# Substitutions in a minibinder against a DUF3237 domain-containing protein

The target is a DUF3237 domain-containing protein from Pseudomonadota.

Target sequence: MTYGPDIARIAERFPPAYPQFETALEVLAEVGTTIEVGASPVGHRRIVPITGGWFRGPGLAGIVMPGGADRQLVRADGIRELDAIYELLADDGTVLMVHNRVLIDTTNPPEGEDRYARSVVTVAAPEGPHDWLNRRVLVGTLNSLRPAQPYVFLRFSILS

Starting binder sequence: GESASERRLRKILKDSLTEEEIEQVIKKFREFKKAKRNGDSSSEILKALAKALKLARKLFEDKGAPEEVAYAALRVIMRALADDDDDDDDDDD

Predicted complex (target, then binder):
């Protein structure tokens, strides 16, 4: 006899609605020289300073404030975890706080890409014209222009 | 007198903007530095910085300035937020 909720029957009540991705912010982050911290019990650690840059979005543009950093872990299995915290200064004086956590896997890249680089992003905005950012789930992609240029391009999309 | 960061900014801008436009950017940059030097609130300092950056960006867009010039100028302005030794209190200027 069956007992407990029937997951197949429950799933029928909620037809799949695939989320859509709408670009919210594009960030061109200027980065400094990588600081090799070294081996740790959880893997090899690195710090990439964030020294400037700029960003754009719908009704929103400005610069990347200096002073942030991307703190990285290279795991023993070769996966890289990036944990970037930095601030954006919009042209209207608003400061946005970014926390971008990227997973990078070079072993099975998506078609047309040289690595899997996907993130979960939080963009915190103060009360005002941009506070809708506080009420959306954001995901991101990352494309490095290094070593030719000291920039990393990030596209943050609303998962709607 | 004109500070080191202001001279650097002027040098970057001179081939892309008119002297009048350069003076507008320098004036906004000075207002930002004055707000920082005076110990105004963080909100007022950041608003002044944002005004300087917005003016510079608008002028670059209007002139079709090369991206390298725009980046270099904006970087000078941004660095002044973090850089305390650009407070030019020298009496020799």
């Amino acid at each position: 006899m069956t007992y407990g909720p029937d997951i197949a029957r429950i799933a029928e009540r909620f037809p799949p609605a695939y989320p859509q991705f709408e670009t919210a912010l594009e960030v061109l982050a200027e980065v400094g020289t990588t600081i090799e911290v070294g081996a740790s019990p959880v893997g090899h650690r690195r710090i990439v300073p964030i020294t400037g840059g700029w960003f754009r979005g719908p009704g929103l543009a400005g610069i990347v404030m200096p002073g942030g950093a991307d703190r990285q872990l290279v795991r023993a299995d070769g996966i890289r975890e990036l944990d970037a915290i930095y601030e954006l200064l919009a042209d209207d004086g608003t400061v946005l706080m970014v926390h971008n956590r990227v997973l990078i896997d070079t072993t099975n890249p998506p078609e047309g890409e040289d690595r899997y680089a996907r993130s979960v992003v939080t963009v915190a905005a103060p009360e005002g014209p941009h506070d809708w950012l506080n009420r959306r789930v954001l995901v991101g992609t990352l494309n490095s222009l290094r070593p030719a240029q000291p920039y990393v391009f990030l596209r943050f999309s609303i998962l709607s | 007198g004109e500070s080191a960061s202001e001279r650097r900014l002027r040098k970057i801008l001179k081939d892309s903007l008119t002297e009048e436009e350069i003076e507008q950017v320098i004036k906004k940059f000075r207002e930002f530095k004055k707000a920082k030097r005076n110990g105004d609130s963080s909100s007022e300092i950041l608003k002044a910085l944002a005004k300087a950056l917005k003016l510079a960006r608008k002028l670059f867009e209007d002139k079709g300035a090369p991206e390298e010039v725009a980046y270099a100028a904006l970087r000078v302005i941004m660095r002044a937020l973090a850089d305390d030794d650009d407070d030019d209190d020298d009496d020799d200027d």

Nothing here has been measured: all structures and effects on binding are a model's predictions.

## Design 1: E19Q

What does E19Q, which removes a charge from the binder's helix 2, do to the starting design?

Prediction: Affinity is essentially unchanged. Neither Glu19 nor Gln19 makes lasting contact with the target, which probably explains the indifference. The starting design remains the incumbent, the best so far, on which the next substitutions are made.

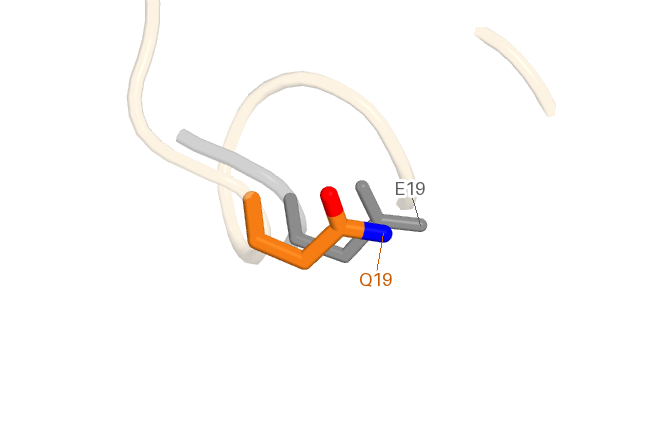
E19Q, with no target residue near enough to draw; close-ups show old side chains in gray, new ones in orange and target residues in blue. Only one of the repeated predictions is pictured each time, with dashes for its possible hydrogen bonds; the discussion ignores those that don't recur across predictions.

## Design 2: F60M and Y71M

What happens when F60M in helix 3 and Y71M in helix 4 replace aromatic rings with methionine?

Prediction: The pair is predicted to stabilize the complex and is carried forward. Tyr71 lay against the target's Trp54; Met71 keeps that contact and also reaches Glu30 and Gly53. A flexible chain may follow this strand surface better than a rigid ring. Binder position 60 has no steady contact before or after, but its contribution cannot be separated out.

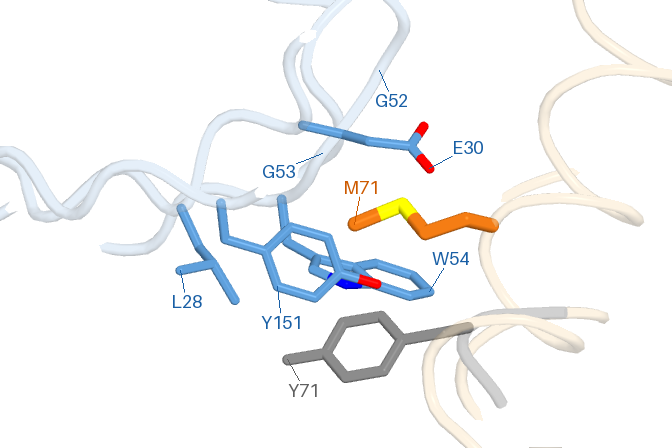
Y71M beside target Leu28, Glu30, Gly53, Trp54 and Tyr151.

## Design 3: E23D, L53A and A82Q

How does the incumbent respond to E23D, L53A and A82Q?

Prediction: Affinity rises sharply, and this becomes the incumbent. On the binder, Asp23 stays off the interface, Ala53 retains leucine's contact with target Ile63, and Gln82 now grazes target Pro66. Binder Leu46 and Ala50 pick up target Leu89, while Met71 shifts from the target's Glu30 to its Leu28. A smaller residue at 53 may let helix 3 settle closer, though no substitution is tested alone.

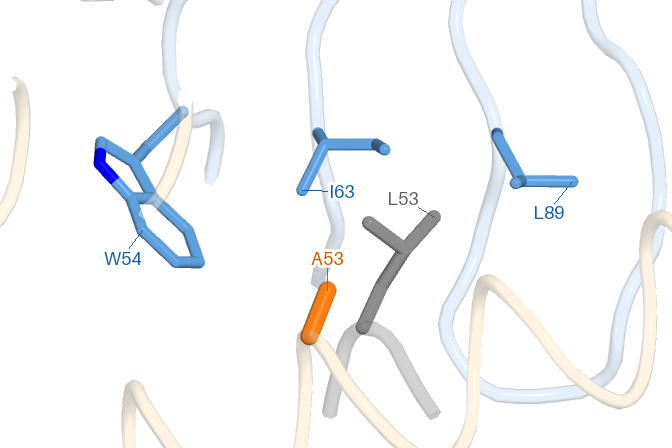
L53A with target Trp54, Ile63 and Leu89.

## Design 4: E67I

What follows from E67I, which swaps an acid for a branched hydrocarbon in helix 4?

Prediction: This single substitution is predicted to stabilize the complex, and it is kept. Glu67 rested against the target's Leu28, whereas Ile67 meets both Leu28 and Tyr151. These largely nonpolar neighbors probably suit isoleucine better than a carboxylate, which is costly to strip of water. Binder Ala53 and Met60 also come into contact with target Trp54.

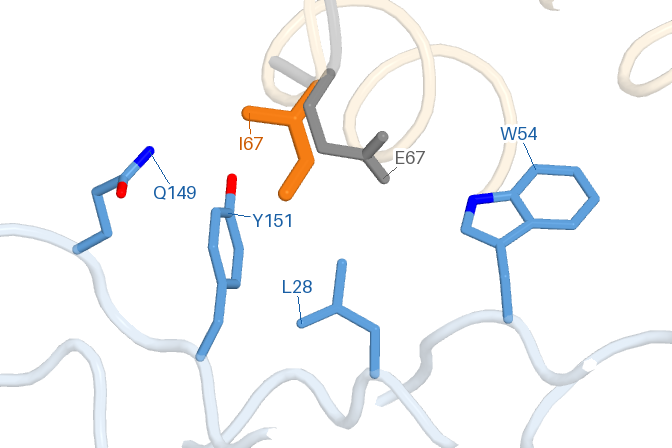
E67I among target Leu28, Trp54, Gln149 and Tyr151.

## Design 5: A50L, I67M and E68A

What is the combined effect of A50L, I67M and E68A?

Prediction: Affinity falls steeply, and the incumbent stays. The binder can no longer be placed reliably, so its new contacts are unknown. Previously, its Ala50 sat against target Leu89 and Asp91, its Ile67 against Leu28 and Tyr151, and its Glu68 hydrogen-bonded to Gln149. Leucine may be too bulky at 50, but either other substitution could be responsible.

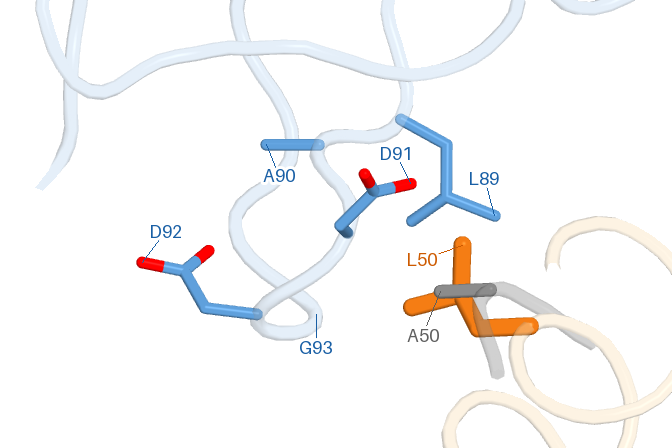
A50L beside the target stretch from Leu89 to Gly93.

## Design 6: I67V, E68D and M78P

How does helix 4 take I67V, E68D and M78P?

Prediction: Affinity holds about level, so the incumbent is retained. The binder's shorter Val67 keeps target Tyr151 but loses Leu28, and its Asp68 hydrogen-bonds to Tyr151 instead of Gln149. Binder Pro78 touches target Ile63 and Pro66, as methionine did. Proline often disrupts helices, and the contacts do not explain its tolerance here.

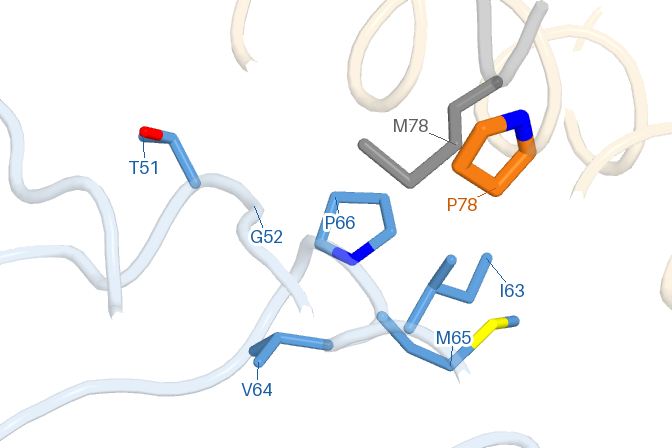
M78P near target Ile63, Met65 and Pro66.

## Design 7: E68D, L74A and M78L

What comes of combining E68D with L74A and M78L?

Prediction: The complex is predicted to be about as stable as before, and nothing is adopted. Binder Asp68 keeps the hydrogen bond to target Gln149 and adds one to Tyr151. Binder Ala74 gives up target Gly53 but still meets Trp54 and Ile63, and Leu78 preserves methionine's contacts. Position 74 seems able to shrink, unless gains elsewhere mask a loss.

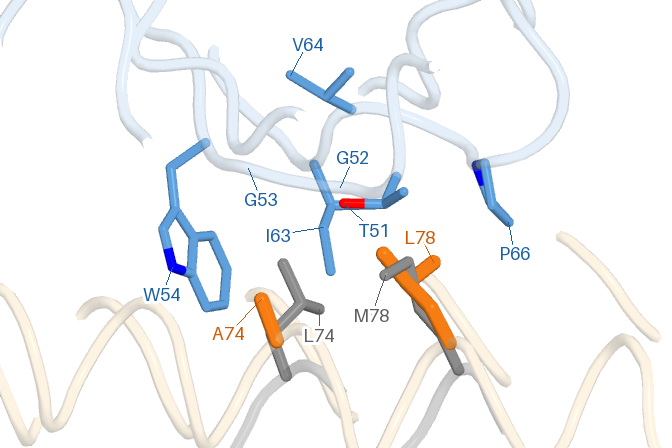
M78L and L74A with target Gly53, Trp54, Ile63 and Pro66.

## Design 8: L49A, R57M and L74M

Where do L49A, R57M and L74M leave the complex?

Prediction: They are predicted to destabilize it severely, with no dependable binding arrangement, and are discarded. In the incumbent, Leu49 spans target Ile63 and Leu89, Arg57 lies against target Trp54 and forms a salt bridge with Asp91, and Leu74 covers target Gly53, Trp54 and Ile63. Alanine offers less nonpolar surface and methionine cannot form a salt bridge, so several losses may compound.

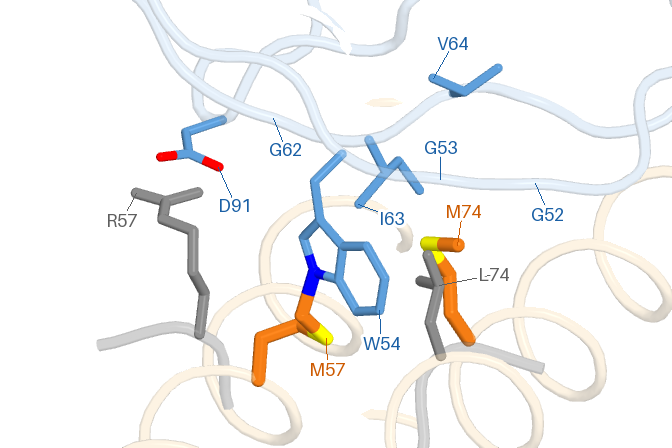
L74M and R57M with target Gly53, Trp54, Ile63 and Asp91.

## Design 9: R57N, M78T and Q82F

Which way do R57N, M78T and Q82F move binding?

Prediction: Affinity falls, and the incumbent stands. Binder Asn57 hydrogen-bonds to target Trp54 but lacks arginine's salt bridge with Asp91. Binder Thr78 keeps target Pro66 and loses Ile63, while Phe82 meets Pro66 more fully than glutamine did. The missing charge pair is a plausible cause, though it is not isolated.

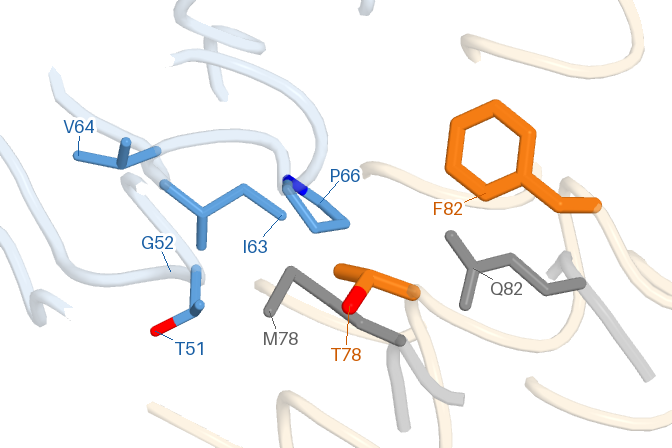
M78T and Q82F near target Ile63 and Pro66.

## Design 10: A70S and D83A

What do A70S in helix 4 and D83A in the following loop change?

Prediction: Affinity scarcely moves, and neither is kept. Binder Ser70 rests against target Trp54, which alanine only brushed, while position 83 has no lasting contact in either form. Serine is probably small enough to fit without disturbing the interface.

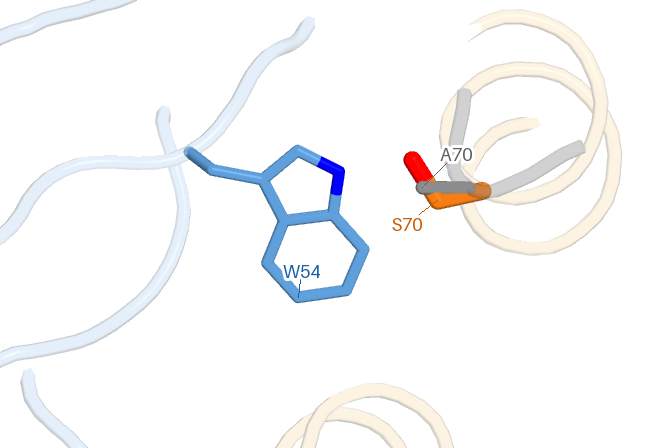
A70S next to target Trp54.

## Design 11: L74Y, R75K and M78L

How does the binder fare with L74Y, R75K and M78L?

Prediction: A large drop in affinity leaves the incumbent in place. Binder Tyr74 still touches target Trp54 and Ile63 but loses Gly53. Binder Lys75 keeps the salt bridge to target Glu30, and Leu78 keeps methionine's partners. In helix 3, Leu49 loses target Ile63, and Ala53 and Arg57 lose Trp54. Since M78L was tolerated in design 7, the bulky tyrosine is a likely suspect, perhaps wedging helix 3 away.

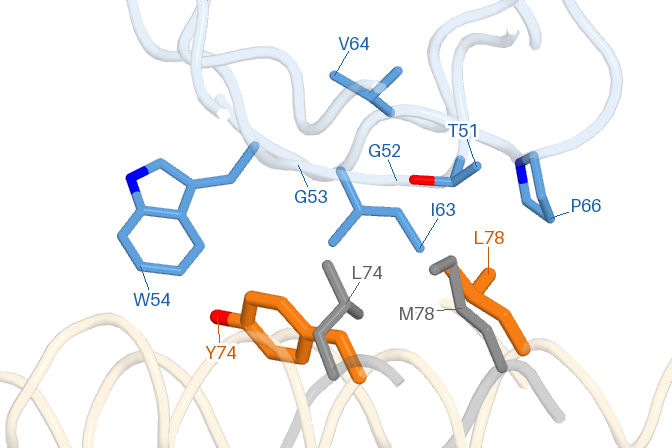
M78L and L74Y with target Gly53, Trp54, Ile63 and Pro66.

## Design 12: R30K, M78L and L81Y

What results when M78L is joined by R30K and L81Y?

Prediction: The set is predicted to stabilize the complex and becomes the incumbent. Binder Tyr81 lies against target Met65, which leucine only skimmed. Binder Leu78 keeps target Pro66 but releases Ile63, and Lys30, like arginine, stays off the interface. Binder Leu49 also gains target Met65, and Gln82 settles onto Pro66. Fuller coverage of this nonpolar loop may explain the gain, though no substitution can claim it alone.

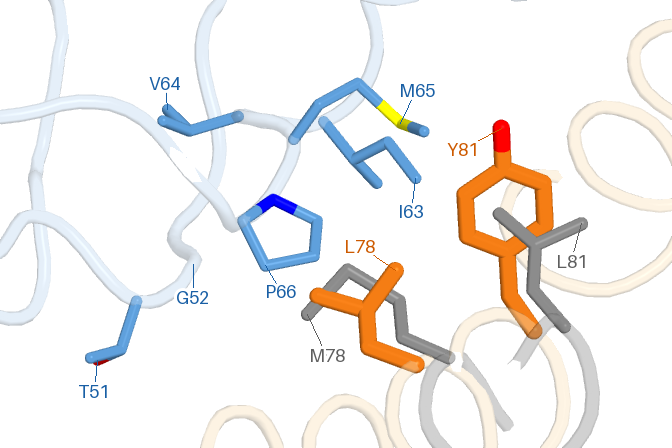
M78L and L81Y near target Ile63, Met65 and Pro66.

## Design 13: R75N

What does R75N, a shorter and neutral side chain in helix 4, do to binding?

Prediction: Affinity is virtually the same, and the incumbent keeps Arg75. Arginine forms a salt bridge with target Glu30, whereas asparagine makes only glancing contact. The bridge apparently contributes little, perhaps because water competes for both charges.

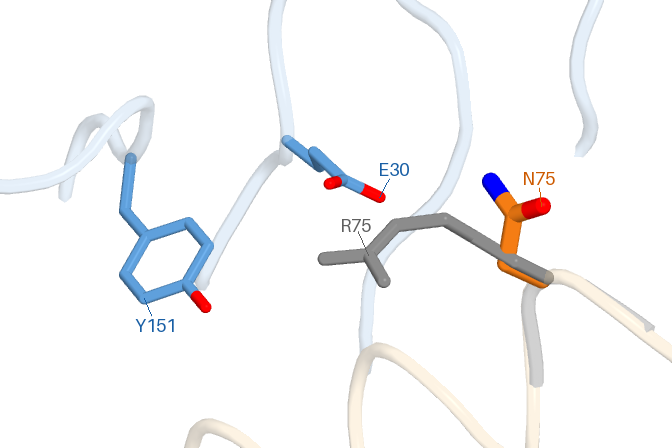
R75N with target Glu30 and Tyr151.

## Design 14: L46Y, L49I and M71A

How do L46Y, L49I and M71A affect the interface?

Prediction: Together they are predicted to destabilize the complex greatly, and are dropped. Binder Tyr46 extends beyond target Leu89 to Gly93 and Val95. However, binder Ile49 loses target Ile63 and Met65 and only brushes Leu89. Binder Ala71 merely skims target Glu30, Trp54 and Tyr151, where methionine covered Leu28, Gly53, Trp54 and Tyr151. The thinner packing at 49 and 71 probably outweighs anything tyrosine adds.

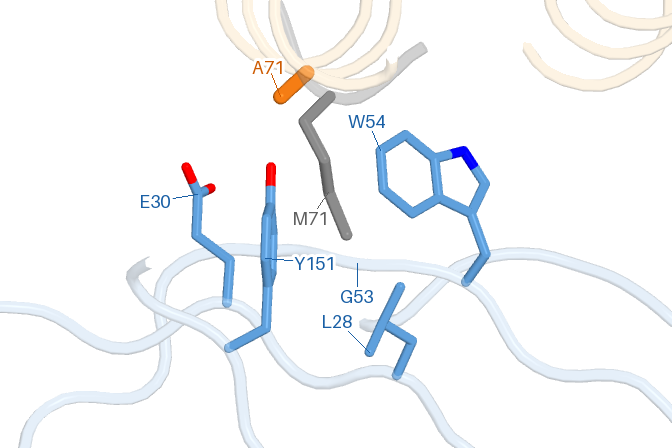
M71A with target Leu28, Glu30, Gly53, Trp54 and Tyr151.

## Design 15: R57K, A70L and M71I

What is the effect of R57K, A70L and M71I?

Prediction: Affinity falls a long way, and the incumbent holds. Despite its charge, binder Lys57 loses the salt bridge to target Asp91. Binder Leu70 touches target Trp54 but lacks the backbone hydrogen bond Ala70 made to it. Binder Ile71 meets target Glu30 and Tyr151, giving up Leu28, Gly53 and Trp54. Shape and reach seem to matter even when chemistry is similar, though the blame cannot be divided.

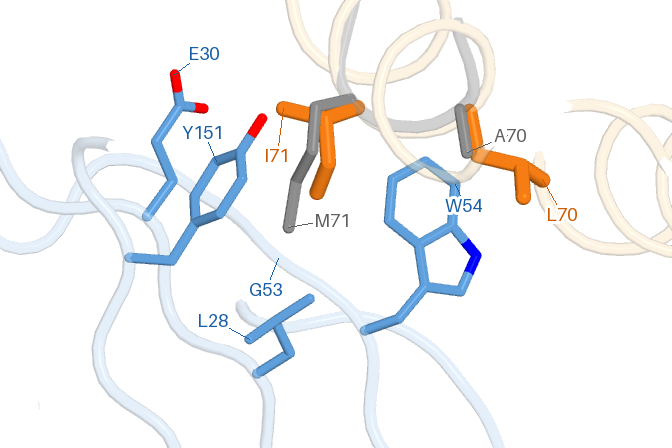
M71I and A70L with target Leu28, Glu30, Gly53, Trp54 and Tyr151.

## The final design

Design 12 is the best overall, with a confidently modelled interface and predicted affinity far above the start. It carries E23D, R30K, L53A, F60M, E67I, Y71M, M78L, L81Y and A82Q.

Final binder sequence: GESASERRLRKILKDSLTEEEIDQVIKKFKEFKKAKRNGDSSSEILKALAKAAKLARKLMEDKGAPIEVAMAALRVILRAYQDDDDDDDDDDD

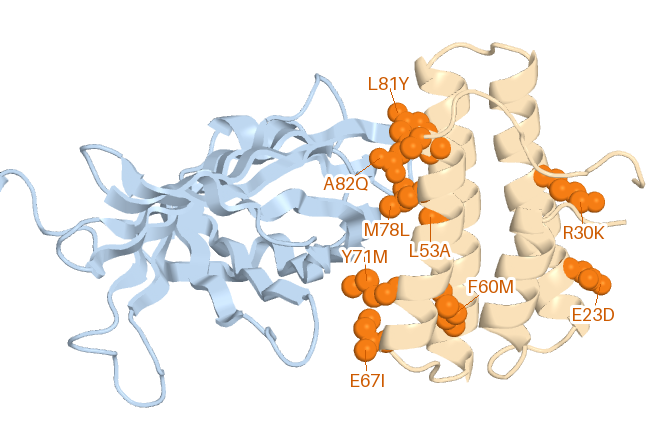
The final complex, with the target in pale blue, the binder in pale orange and side chains that differ from the start as orange spheres.

## What this target wants from a binder

The predictions favor close nonpolar packing by helices 3 and 4 over the target's Trp54, Ile63 and Leu89, extending to Leu28 on one side and Met65 and Pro66 on the other. The clearest single lesson is a hydrophobic residue such as isoleucine at binder position 67, in place of glutamate.

Evidence from combined substitutions favors methionine at binder position 71, leucine at 46 and 49, small residues at 50, 53 and 70, leucine or alanine at 74, and tyrosine at 81. It also favors Arg57 paired with target Asp91, and an acid at 68 that can hydrogen-bond to target Gln149 or Tyr151. Binder position 78 accepts several nonpolar residues, and the salt bridge from Arg75 appears dispensable.

The changes to avoid, each seen only alongside others in designs predicted to bind more weakly, are added bulk at binder positions 50, 70 or 74, alanine or isoleucine at 49 or 71, and replacement of Arg57.